Q: What chemical problem does this site pose for a nanobody?

A: The target is the sugar-specific transcriptional regulator TrmB from Haloferacales, possibly just one domain of it. The site is mostly helical and mixes greasy side chains with small hydroxyl groups and positive charges. A binder has to cover the greasy parts while leaving the polar ones with partners or access to water. The structures here are computed, as is every verdict on whether binding rises, falls or holds; nothing is measured.

Q: The target sequence is: MQQTVPTIEVPGELNSPAAKLVYLYLTTHDGASITDLQDGLEMKKISLYSILGTLSKRGFVRQDEERYHIAN

The starting nanobody is: EVQLVESGGGLVQPGGSLRLSCTTSTSISRLIRVGWYRQAPGKQRELVASIYIDDDKDYADSMKGRFTISRDNARNTVFLEMNNLTTEDTAVYYCNAVKADDNGDPVDYWGQGTQVTVSS

The predicted pose of the binder on its target:
Amino acid sequence: MQQTVPTIEVPGELNSPAAKLVYLYLTTHDGASITDLQDGLEMKKISLYSILGTLSKRGFVRQDEERYHIAN
Amino acid sequence: EVQLVESGGGLVQPGGSLRLSCTTSTSISRLIRVGWYRQAPGKQRELVASIYIDDDKDYADSMKGRFTISRDNARNTVFLEMNNLTTEDTAVYYCNAVKADDNGDPVDYWGQGTQVTVSS
């Protein structure tokens, strides 16, 4: 029985290490709230909101109520 | 590019109340955090209260139970209700807003400040 290893690709246009971490976290989790991201990444809320806002505007992330998901 | 205008400061007696307003030139729904800082003579500027885009609120420990922050998105205004004021609350109160730049980095914007004086 062969195990497959998922391929995780971070968009190249994400230059910030923090933005890459947020994107990677969302890729490997089934949605996340701001509190989940704070706890999982140990990042300040202000930084997370700033990154998520930009990721959403660029189409990488979508928001469903209080949860964020990778778009498409 | 964000302009902030404070109002509501003034002279009040100890035990009194004031309501500060901060009106933003940008839709408040685009601001990650809006808050109030204060600076008394000879002291460093300190956080009083802030409200995040998700309506989560943060208060300095010394303001617990006396101050309330709120926002009205339709009026692009954030309020600070200050109750049971003491002379130690005398300071210039500054509105602060945080907005993300195109790279996702937070950028701070500051108002000109409004004087609050608590004196008997």

Both are numbered sequentially, with no antibody numbering scheme. Each candidate is compared with the template, the best design so far. Would the replacement D56Y, in the binder's CDR2 loop, tighten or loosen the grip?

A: Loosen it, by prediction. It trades a small acid for an aromatic ring, but neither the start nor this candidate docks convincingly, so no contact explains the loss.

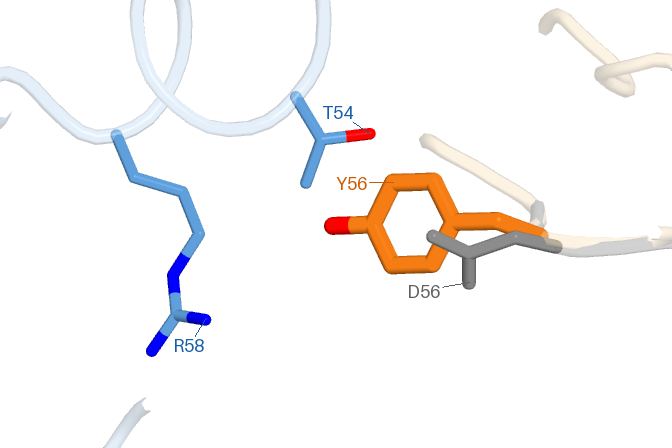
D56Y near target T54 and R58, with the old binder laid onto the new pose; in the close-ups the old side chain is gray, the new one orange and the target's residues blue. Each close-up shows one of several predicted models, with close polar atoms joined by dashes; the text goes by what most predictions agree on, which may be fewer bonds.

Q: Should Y52S, also in CDR2, bind worse than the template?

A: Yes, it is expected to. Serine keeps a hydroxyl and gives up the ring, though the binder's placement remains too uncertain to say what that ring touches.

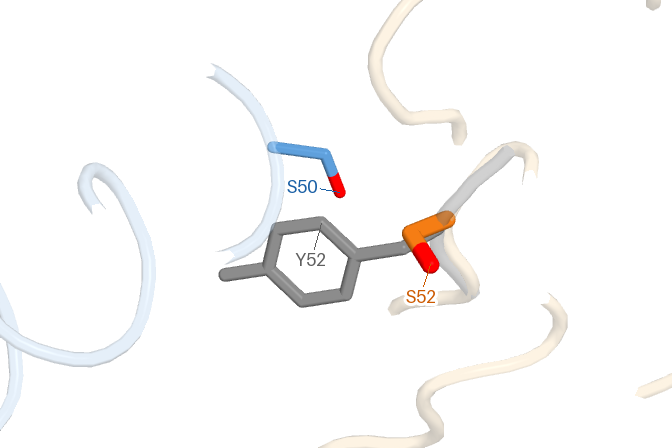
Y52S near target S50, with the old binder laid onto the new pose.

Q: True or false: D56W makes a weaker binder.

A: True, as modelled. Again there is no reliable pose. With tyrosine also losing, position 56 may be a poor place for a large ring.

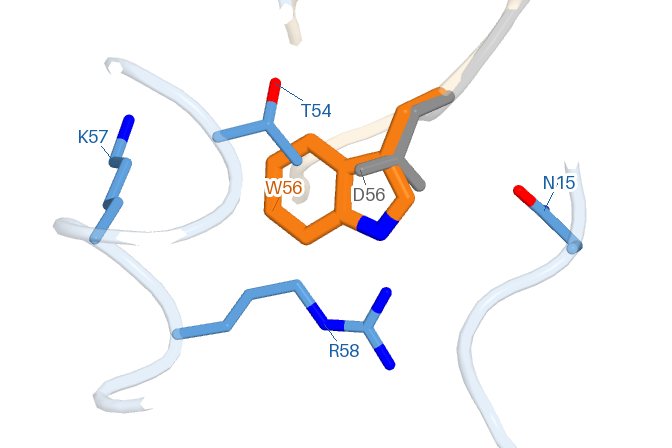
D56W near target N15, T54, K57 and R58, with the old binder laid onto the new pose.

Q: Does Y52H improve affinity?

A: No, predicted affinity drops. Histidine offers a smaller, more polar ring, and how the binder sits is still unresolved.

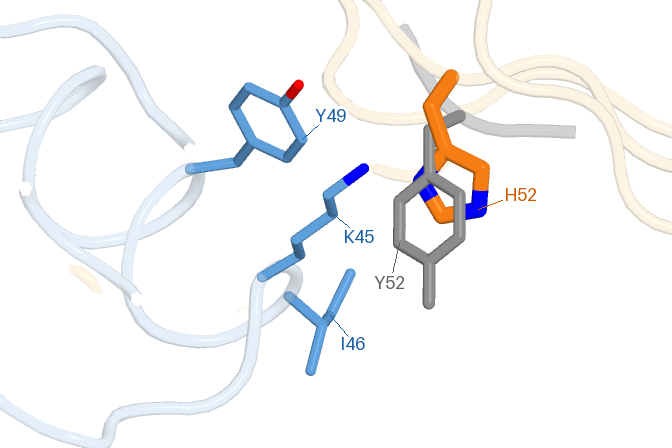
Y52H with target K45, I46 and Y49.

Q: Up, down or flat: binding after Y52R?

A: Down, computationally. Adding positive charge against a site rich in lysine and arginine could be unfavorable, but no trustworthy pose supports that guess.

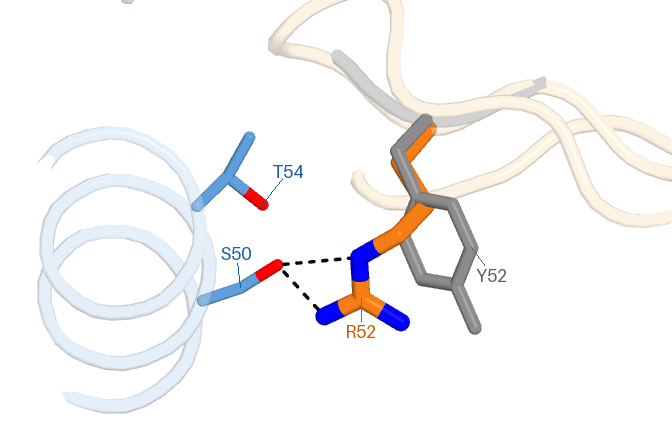
Y52R near target S50 and T54, with the old binder laid onto the new pose.

Q: Would R33Y, in CDR1, tighten or loosen the hold?

A: Neither, the predictions suggest. A positive charge gives way to a ring, and both versions lack a settled position on the target. The starting design remains the template.

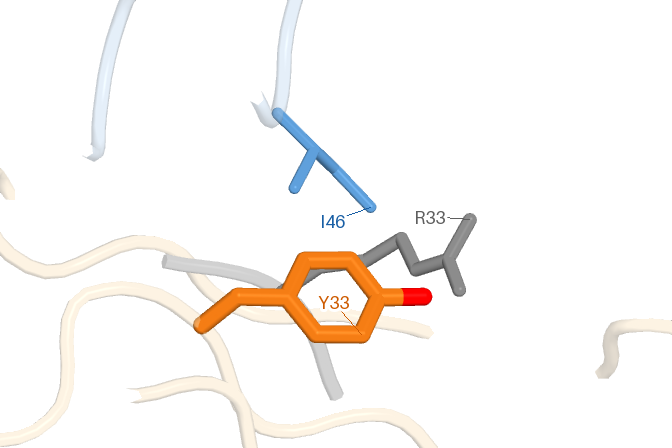
R33Y with target I46.

Q: Should we expect Y52V to bind worse than the template?

A: Yes, it is predicted to be worse. A short, branched hydrocarbon does not stand in for tyrosine here, and the docking is too doubtful to show why.

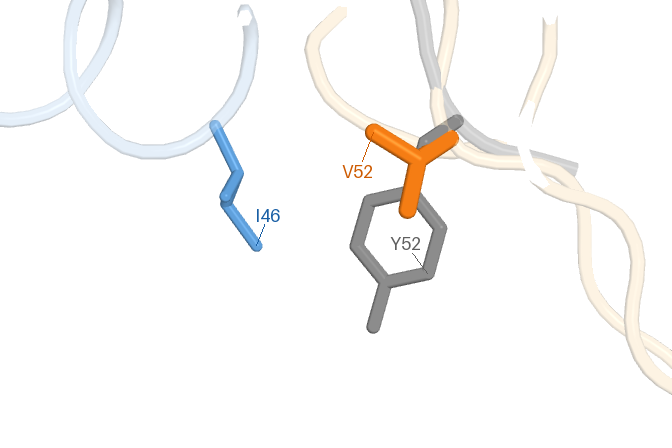
Y52V near target I46, with the old binder laid onto the new pose.

Q: True or false: D101G, in CDR3, weakens binding.

A: False, predicted binding strengthens. A credible pose now appears, with the backbone of G101 hydrogen-bonding to target T54. Glycine has no side chain and can adopt backbone angles that other residues resist, which may let the loop settle against the helix. This candidate becomes the template.

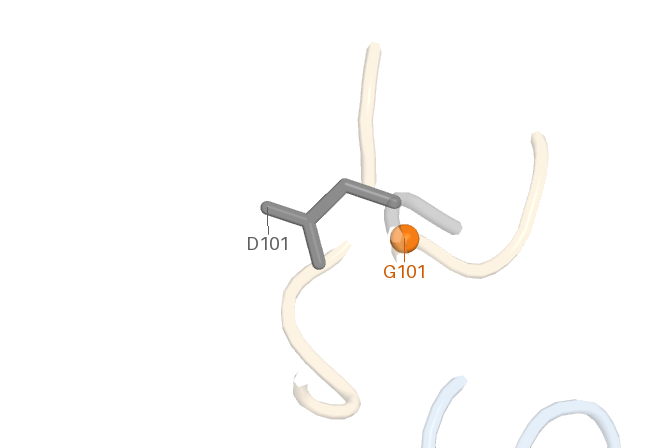
D101G, with no target residue close enough to be drawn.

Q: Does N103D, further along CDR3, raise affinity?

A: No, computed affinity is steady. The asparagine only grazes target S16, T54 and R58, and the aspartate only brushes S16 and T54. The new acid forms no salt bridge with R58, and the replacement is not kept.

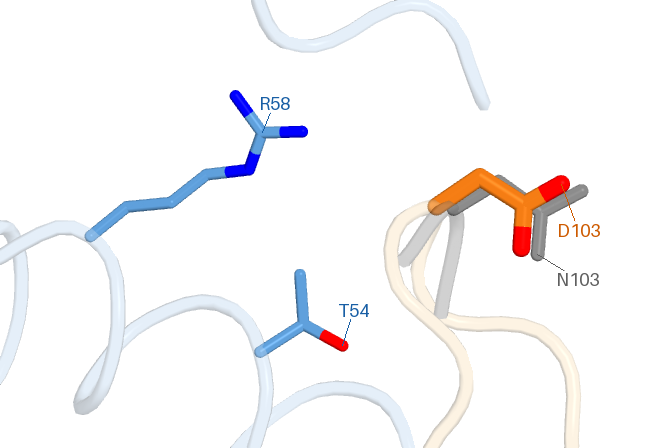
N103D with target T54 and R58.

Q: Binding after I32Y, in CDR1: up, down or flat?

A: Sharply down, in the prediction. Isoleucine rests against target I46, Y49 and S50, whereas with tyrosine the binder no longer has a dependable pose. The spot probably suits a compact nonpolar side chain and cannot fit the longer ring.

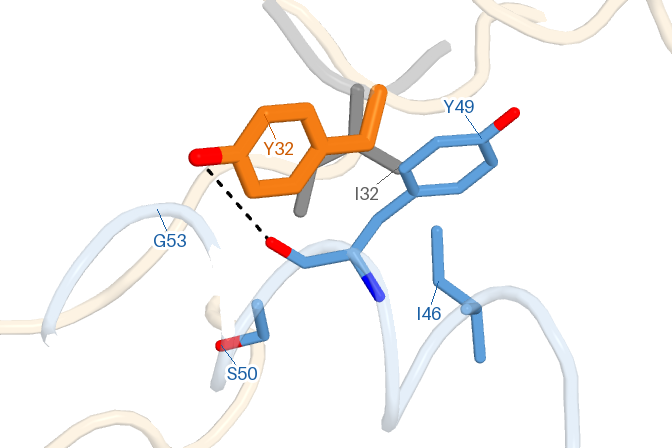
I32Y with target I46, Y49, S50 and G53.

Q: Would D105M, in CDR3, tighten or loosen the grip?

A: Neither, as modelled. Aspartate and methionine both hydrogen-bond to target S50 through the backbone, which likely explains why such different side chains fare alike. The template keeps D105.

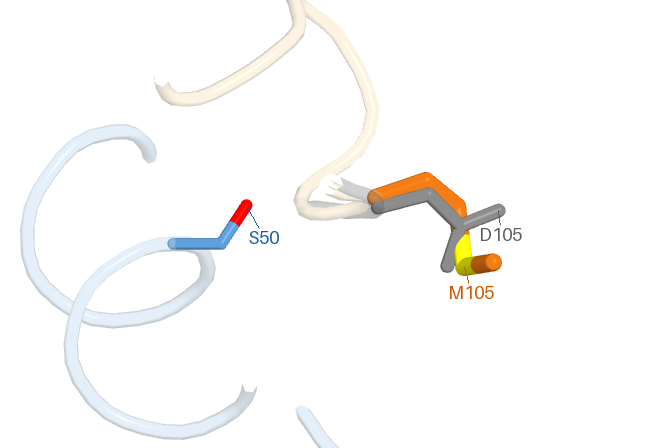
D105M with target S50.

Q: Should its neighbor's replacement, G104Y, bind worse than the template?

A: No, it is predicted to bind far better. Glycine offers only backbone hydrogen bonds to target S50 and T54. Tyrosine keeps those, nestles against target S16, A19, I51, T54, L55 and R58, and hydrogen-bonds to R58. Its ring seems to fill a partly greasy hollow, while its hydroxyl suits the polar rim.

Elsewhere, binder Y52 and P106 gain contact with target I46 and binder N103 bonds to target R58, although binder A100 leaves target G53. G104Y joins D101G in the template.

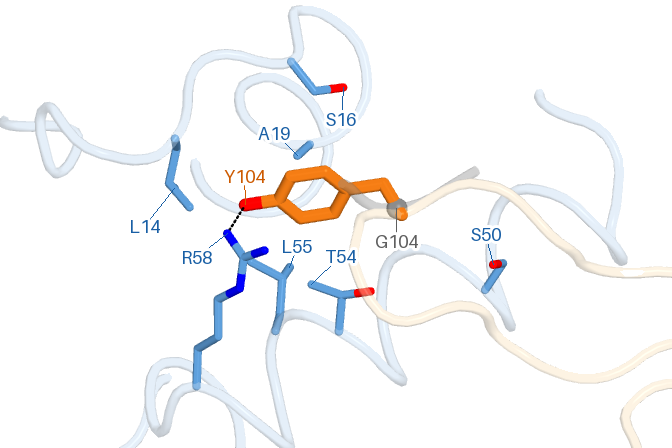
G104Y with target L14, S16, A19, S50, T54, L55 and R58.

Q: True or false: Y52L makes this a weaker binder.

A: False; its computed binding barely shifts. Tyrosine lies against target K45 and I46, while leucine touches only K45. A sizeable nonpolar side chain may be enough here, though the earlier losses at 52 arise on a different template and are hard to compare. Y52 stays.

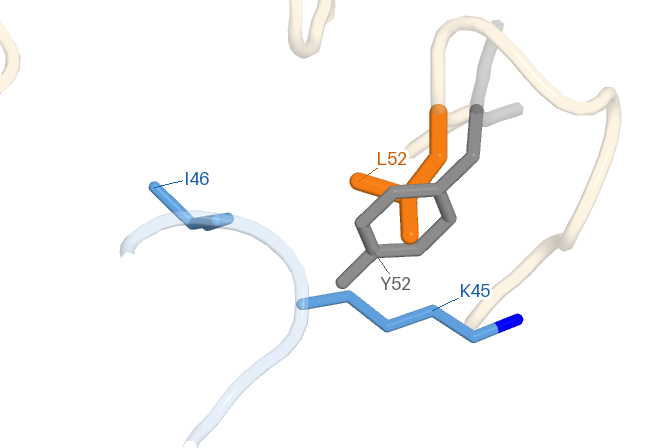
Y52L with target K45 and I46.

Q: Does A100S, in CDR3, improve affinity?

A: No, predicted affinity holds level. Serine retains alanine's contact with target S50 and adds hydrogen bonds to the backbone of S50 and T54 and to the T54 side chain. However, binder N103 loses its bond to target R58. That loss, or the cost of taking a hydroxyl out of water, may cancel the gain. Alanine remains.

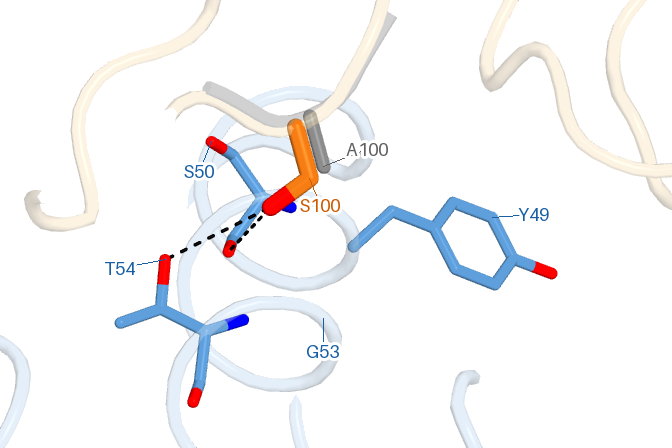
A100S with target Y49, S50, G53 and T54.

Q: Up, down or flat after D56N?

A: Up, by prediction. The aspartate's salt bridge with target K45 becomes a hydrogen bond from asparagine. Binder D54 also loses its salt bridge to K45, and binder D58 forms one. Perhaps this stretch of CDR2 carries more acid than the lysine can satisfy, so a neutral group of similar size helps where bulky rings do not.

Binder Y52 also gains contact with target Y49, and binder A100 with target G53. Hydrogen bonds are lost from binder N103 to target R58 and from the Y104 backbone to target T54, so the cause is hard to pin down. D56N enters the template.

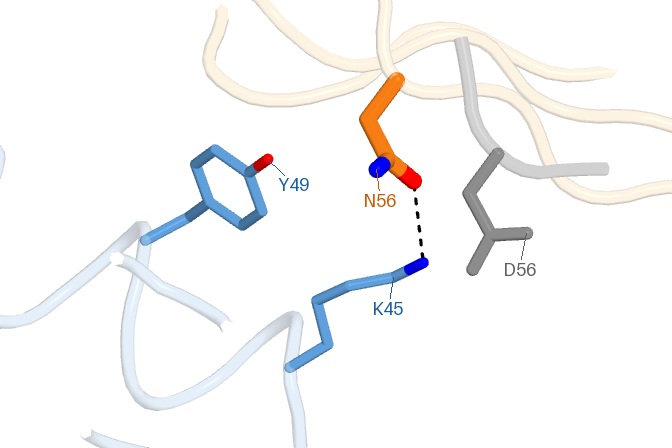
D56N with target K45 and Y49.

Q: On this template, would R33Y tighten or loosen the grip?

A: Loosen it greatly, according to the predictions. Arginine and tyrosine both touch target I46, but with tyrosine, binder D105 loses its backbone bond to target S50 and binder P106 comes away from I46. The rigid ring may displace CDR3. Its earlier neutral result plausibly reflects a design with no settled interface to disturb. R33 stays.

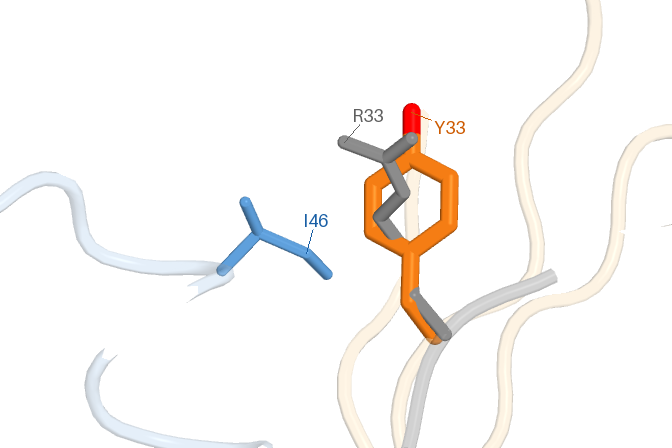
R33Y with target I46.

Q: Which design comes out best overall?

A: The one carrying D101G, G104Y and D56N. It is predicted to bind far better than the start, with moderate confidence in the interface. Its sequence is: EVQLVESGGGLVQPGGSLRLSCTTSTSISRLIRVGWYRQAPGKQRELVASIYIDDNKDYADSMKGRFTISRDNARNTVFLEMNNLTTEDTAVYYCNAVKAGDNYDPVDYWGQGTQVTVSS

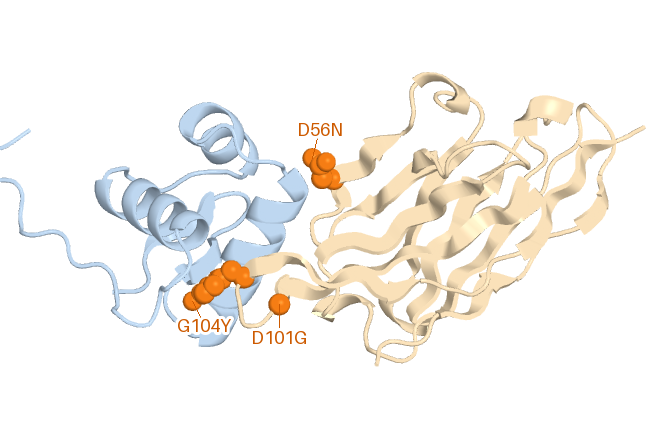
The whole final complex, with the target pale blue, the binder pale orange and the side chains that differ from the start as orange spheres.

Q: What does this target want from a binder?

A: The predictions favor close backbone contact from CDR3, with glycine at binder 101 bonding to target T54 and the backbone of 104 and 105 bonding to target S50. They favor tyrosine at 104, lying against target L14, S16, A19, I51, T54 and L55 and bonding to R58.

Around target I46 and Y49 they favor hydrophobic cover, supplied by binder I32, Y52, I53, V98 and P106, with R33 alongside. The target's positive residues get polar partners: neutral N56 and acidic D58 of the binder meet K45, while binder D102 pairs with K57. Binder I53, D58, V98, D102 and P106 are never varied, so their roles rest on the modelled pose alone.

The predictions argue against tyrosine at binder 32, or at 33 once the interface has formed. More tentatively, they disfavor large rings at 56 and small or positively charged side chains at 52. An extra acid at 103, a hydroxyl at 100 or methionine at 105 brings no predicted gain.